An arginine projects from a helix of ferrous iron transport protein A, from an unclassified Clostridium, offering a partner both a charged tip and a long hydrocarbon stem. This protein is our target, and the binder is an antibody Fv. All the structures and binding outcomes that follow are computed, and none is measured.

Target sequence: MSIVDLRPGENGYIYNIKCDDKLSKRLLALGCIEGTKVTFKASAPLGDPVIINIRGFDLAIRKKDAKNIHIKEA

Starting design: VH: EVKLVESEGGLVQPGSSMKFSCTASGFTFSEAMMAWVRQVPGKGLEWVANIDPGLGLTDYLDSLKSRFIISRDNAKNILYLQMSSLKSEDTATYYCARIGTGNALAYWGQGTTLTVSS VL: DIVMTQSQKFMSTSVGDRVSVTCKASQNIVFLLAWYQQKPGQSPKALIYSATKRLSGVPDRFTGSGSGTDFTLTINNVQSEDLAYFCQQSLGFTLTFGGGTKLEIK

Predicted starting complex, target first:
Amino acid sequence: MSIVDLRPGENGYIYNIKCDDKLSKRLLALGCIEGTKVTFKASAPLGDPVIINIRGFDLAIRKKDAKNIHIKEA
Amino acid sequence: EVKLVESEGGLVQPGSSMKFSCTASGFTFSEAMMAWVRQVPGKGLEWVANIDPGLGLTDYLDSLKSRFIISRDNAKNILYLQMSSLKSEDTATYYCARIGTGNALAYWGQGTTLTVSS
Amino acid sequence: DIVMTQSQKFMSTSVGDRVSVTCKASQNIVFLLAWYQQKPGQSPKALIYSATKRLSGVPDRFTGSGSGTDFTLTINNVQSEDLAYFCQQSLGFTLTFGGGTKLEIK
């Protein structure tokens, strides 16, 4: 499952990240590794981008990239 | 207790360079996203740059990215702002700040003043 | 980039009043908005994050509301030291401040 399978307020735990180099490096810089808790916060009205919270930081990411952030349920 | 202390400001001529430092204490600096924000006297706030935790990525106000460099030394807990080709428009108070929960700047230094005469 | 507009630069009010400071984003920023207070001679102080949530130690007389493009900071029981208020968006990896709203206390 990926971030896009979460509802607002739901948590997931990072299993694998298959995003492009720039986004992957940004996530690593924020301390986003396997086992890191991610919270789905909301999406913009058209469903893109989505807002997630990692370690207290809110990130807007494209839905296409969110599909490549794989999670395990809480 | 979180504390951010900017280095001493100065008066410089147009075209000069200046480097500010900000010494951080009271938190794990290497895990914090940091920013510089400036304020022209009597005016509003202007974000200058931020730098991700660790050896992190940087983002800049577009108009400044060719002249300003944000950097950090995690071993010394110091945030830097290197400014070059200074213009009179760069005259402002510069604040060191920590980006926290919800991307808010929860902690600010006291500010340091740069005056670019002319 | 995203432009944050605070259409009222100055607002006249009196101690004890209720005042609303508005902020408009040039595009939908969902809830990624913070509010700051700045008193004369002091560094800014964060009041609200995520559009509606108060930071620790911030009095409940400060209330944030709105989402999308239109946001409001409501200040109840205005104090004599209340001066300037700024909004800030954080969609993406850049921050942008509004131009600020200065309260003129009678």

Binder residues are marked heavy or light and numbered sequentially along each chain, without an antibody numbering scheme. The arginine is target R26. At the start it forms salt bridges with heavy D52 and D59 and lies against heavy L57 and light F93. The site continues along the target helix to A29 and L30, then across neighbouring strands and loops. Each step makes a substitution in the best design so far, the current lead.

We begin in CDR-H2, where heavy D52→N is expected to weaken the complex greatly. The aspartate rests against target R26 and pairs with its charge. Asparagine has nearly the same shape but is neutral, and the variant cannot be placed reliably on the target. Losing the salt bridge with nothing to compensate is a plausible cause. The starting design remains the current lead.

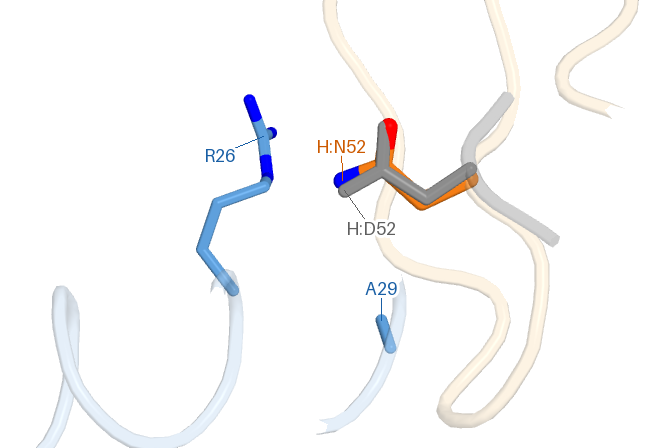
Heavy D52→N is laid onto the earlier pose beside target R26 and A29, with the old side chain gray, the new one orange and target residues blue. Dashes in these pictures mark polar contacts in a single prediction; some don't hold up in repeat predictions, and the text doesn't count them.

Heavy M33→I, in CDR-H1, is a large predicted regression from the current lead. Methionine lies against target F57, on a strand, whereas the isoleucine variant has no dependable pose. Both residues are hydrophobic, so shape may be the issue: a flexible, unbranched chain can follow an aromatic ring where a shorter, branched one may not reach. Methionine stays.

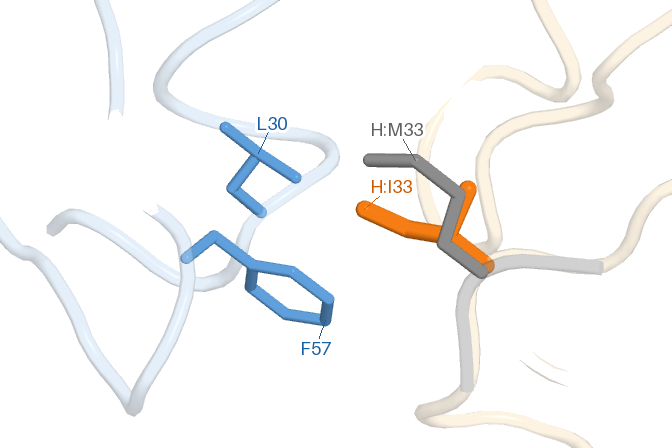
Heavy M33→I is overlaid on the earlier pose, with target L30 and F57.

Heavy P53→D, in CDR-H2, sharply weakens modelled binding. Proline contacts target L30 on the helix, and with aspartate the binder's placement becomes uncertain. A charge beside a leucine is probably costly, and removing the proline ring may also loosen the loop. The substitution is dropped.

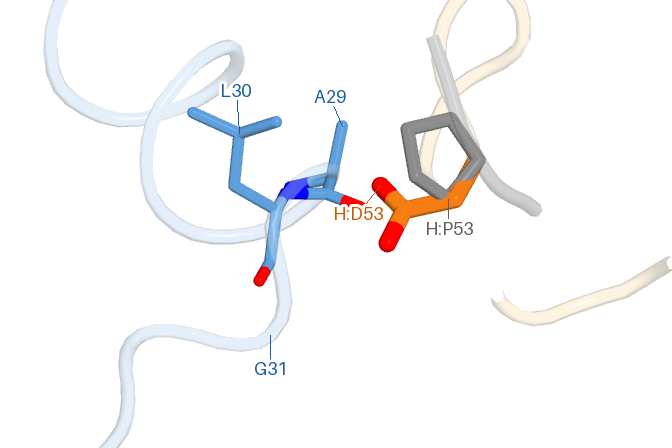
Heavy P53→D is superimposed on the earlier pose, near target A29, L30 and G31.

In CDR-L3, light F93→E is expected to make the complex much weaker. The phenylalanine spans target R26 and L59, linking helix to strand. Glutamate might seem a natural partner for arginine, yet no trustworthy arrangement emerges. The likely lesson is that this spot needs nonpolar cover for the leucine and the arginine's stem. Phenylalanine is retained.

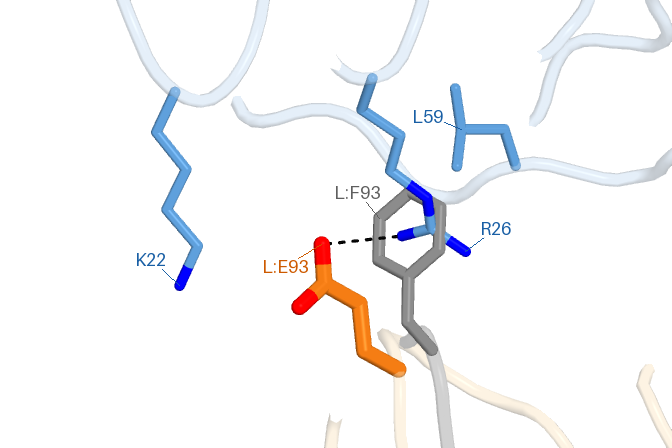
Light F93→E is shown with target K22, R26 and L59.

The next step, heavy P53→G, is a computed regression from the current lead. The proline's contact with target L30 disappears, glycine finds no lasting partner, and the binder shifts. Heavy D52 trades its salt bridge with target R26 for one with target R55, heavy L57 moves between the same arginines, and heavy E31 loses its own bridge to target R55. Since both glycine and aspartate do worse, proline may help hold this loop in register. It stays.

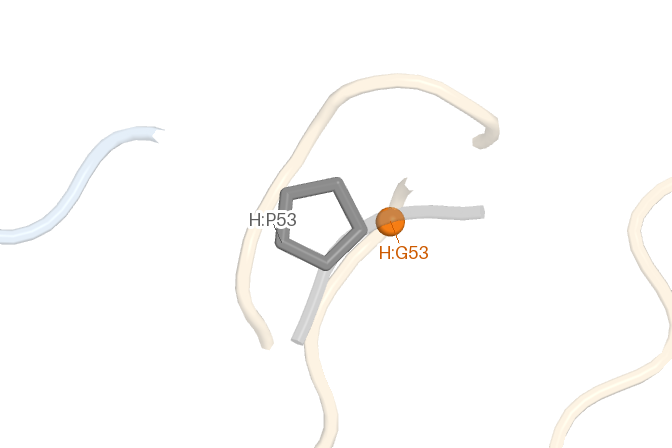
Heavy P53→G is shown with the old binder laid onto the new pose and no target residue near enough to draw.

Heavy D52→L leaves predicted binding about as it is. The salt bridge and contact with target R26 give way to a contact with target A29. So the charge is dispensable here, despite the result with asparagine. Leucine probably repays the loss through nonpolar contact with the helix, as the polar amide cannot. With no clear gain, the starting design is still the current lead.

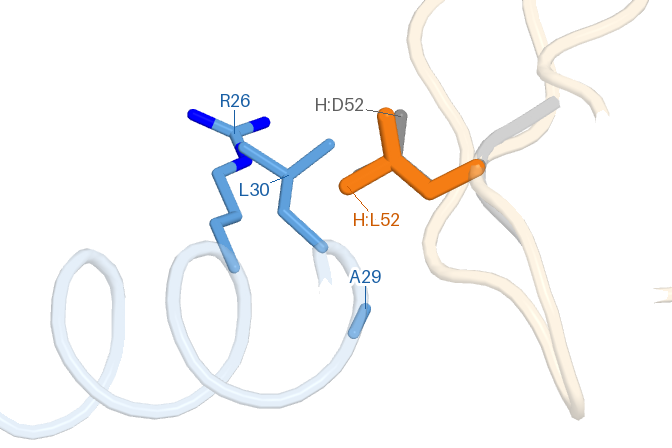
Heavy D52→L appears beside target R26, A29 and L30.

Heavy G54→F, also in CDR-H2, is expected to strengthen the complex. Glycine has no persistent contact, whereas phenylalanine settles against target A29, L30, G31 and R55, and its backbone hydrogen-bonds to that of target A29. Nearby, heavy L57 gains contact with target A29, while heavy P53 lets go of target L30. Covering the end of the helix with a broad ring seems to outweigh that loss. This variant becomes the current lead.

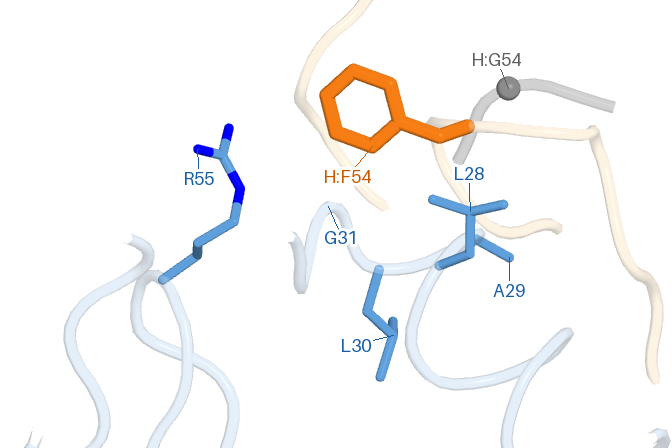
Heavy G54→F is shown among target L28, A29, L30, G31 and R55.

Further along the loop, heavy L57→D is a predicted setback. Leucine reaches across target K25, R26 and A29, but aspartate keeps only the alanine, and the salt bridge from heavy E31 to target R55 is lost too. As at light 93, basic neighbours do not guarantee a place for an acid. Their long stems appear better served by leucine, which is kept.

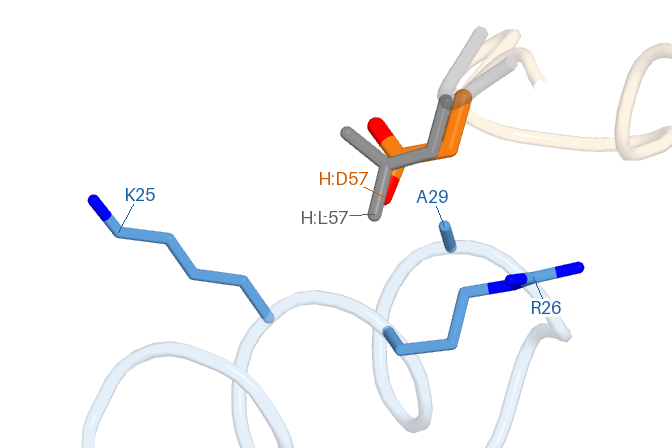
Heavy L57→D is drawn with target K25, R26 and A29.

Next door, heavy G56→D strengthens modelled binding. Neither glycine nor aspartate makes a sustained contact with the target, so the contacts do not explain the gain. An effect on loop shape or a longer-range attraction to the basic helix is possible, but both are conjecture. Heavy D56 joins F54 in the current lead.

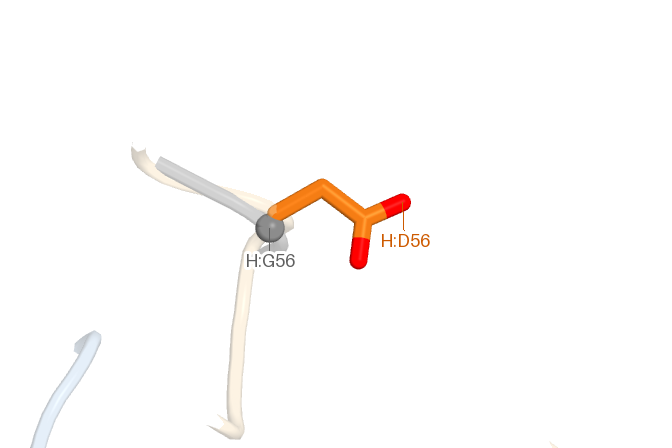
Heavy G56→D is shown with no target residue within drawing distance.

In CDR-H3, heavy G100→S is expected to leave the complex essentially unchanged. Glycine only grazes target G56, in a loop, and serine does the same. There seems to be room for a small side chain but little for its hydroxyl to do. The substitution is not carried forward.

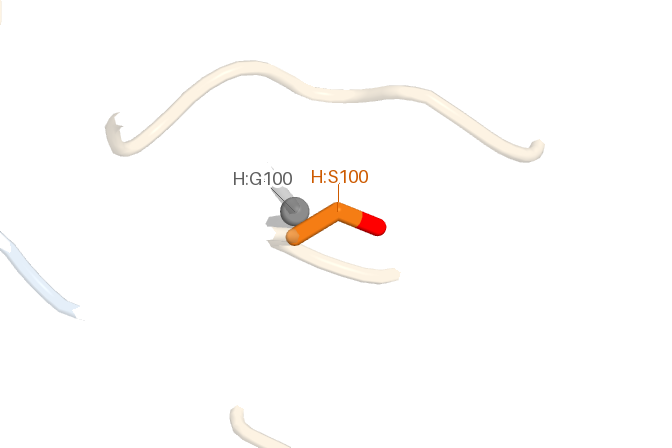
Heavy G100→S appears without target residues, none being close enough to draw.

Light F93→L brings no appreciable predicted change from the current lead. Phenylalanine at this stage touches target R26, L30 and L59, and leucine reaches the same residues. Set beside the glutamate result, this suggests that the position needs hydrophobic bulk and that aromaticity is optional. The current lead keeps phenylalanine.

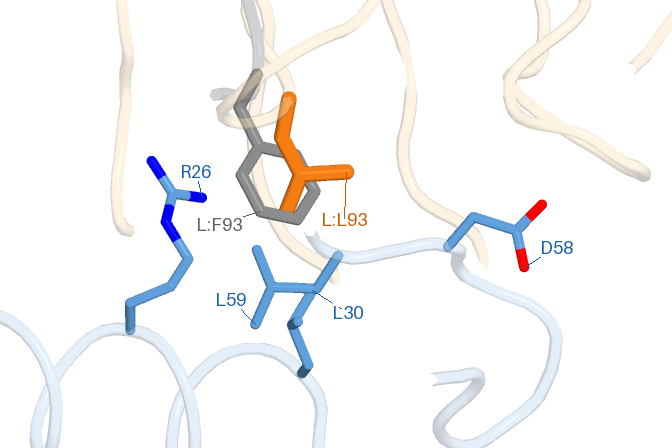
Light F93→L is shown with target R26, L30, D58 and L59.

Heavy N103→Y, in CDR-H3, greatly weakens computed binding. Asparagine sits against target D58 and hydrogen-bonds to its backbone. Tyrosine gives this up to lean on target F57, and a new hydrogen bond from light S50 to target D58 does not rescue the design. A compact amide probably satisfies the strand's exposed backbone in a way that a bulky ring cannot. Asparagine stays.

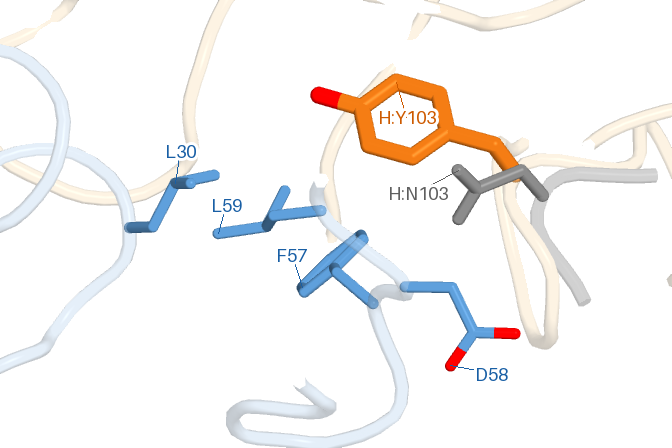
Heavy N103→Y is drawn beside target L30, F57, D58 and L59.

Back in CDR-H2, heavy D52→Y is expected to strengthen the complex. In the current lead, aspartate forms a salt bridge with target R26 and touches target A29. Tyrosine hydrogen-bonds to the arginine and lies across target R26, A29 and L30. One reading fits the whole series: aspartate offers charge pairing, leucine nonpolar contact, asparagine too little of either, and tyrosine a polar bond together with a broad surface. The comparison is imperfect, because asparagine and leucine are tested without heavy F54 and D56. Tyrosine enters the current lead.

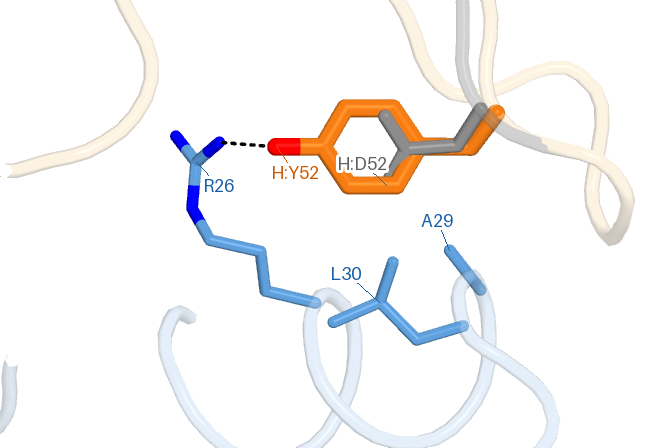
Heavy D52→Y is shown with target R26, A29 and L30.

Light S50→L, in CDR-L2, is a modelled regression from the current lead. Either residue merely brushes target D58, but the surroundings adjust. Heavy P53 regains target L30, heavy G102 makes a backbone hydrogen bond to target D58, and light V30 meets target P49, while light L32 loses target D58. These mixed changes give no clear explanation, though a larger nonpolar group may be a poor neighbour for the carboxylate. Serine is retained.

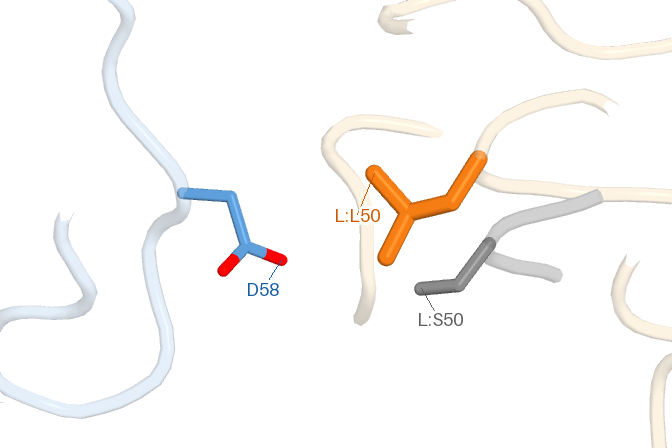
Light S50→L appears next to target D58.

Heavy G100→S, now tried with heavy Y52 present, again leaves predicted binding much as it is. Both residues make only glancing contact with target G56, so the change in CDR-H2 seems to create no new role for serine. Glycine stays.

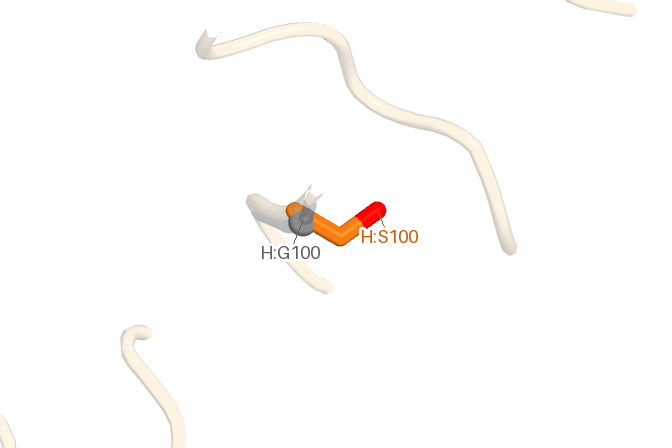
Heavy G100→S is shown with no target residue near enough to include.

The best design overall carries heavy D52→Y/G54→F/G56→D, with the light chain unchanged. It is predicted to bind far better than the starting design, and its interface is modelled with confidence.

Final design: VH: EVKLVESEGGLVQPGSSMKFSCTASGFTFSEAMMAWVRQVPGKGLEWVANIYPFLDLTDYLDSLKSRFIISRDNAKNILYLQMSSLKSEDTATYYCARIGTGNALAYWGQGTTLTVSS VL: DIVMTQSQKFMSTSVGDRVSVTCKASQNIVFLLAWYQQKPGQSPKALIYSATKRLSGVPDRFTGSGSGTDFTLTINNVQSEDLAYFCQQSLGFTLTFGGGTKLEIK

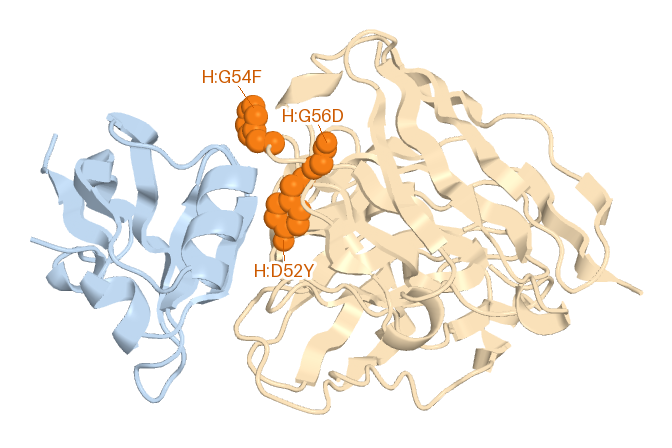
The whole final complex is shown with the target pale blue, the binder pale orange and the side chains that differ from the start as orange spheres.

What, then, does this target want? Along its helix, from K25 to L30, the predictions favor broad nonpolar cover with well-placed polar bonds: tyrosine at heavy 52, phenylalanine at heavy 54, leucine at heavy 57, and phenylalanine or leucine at light 93. They also prefer proline at heavy 53 and, for unclear reasons, aspartate at heavy 56. On the strand, they favor flexible methionine at heavy 33 against target F57 and a small amide at heavy 103 for the backbone of target D58.

Other modelled contacts are untested by substitution. Heavy E31 and D59 pair with target R55 and R26 respectively, heavy L55 covers target L28 and A29, and light V30, F31, L32 and L91 spread hydrophobic side chains over the surface around target I51 and A60.

The predictions argue against acids at heavy 53, heavy 57 or light 93, even with basic target residues nearby. They also disfavor glycine at heavy 53, isoleucine at heavy 33, bulky replacements at heavy 103 or light 50, and giving up the charge at heavy 52 without adding nonpolar contact in return.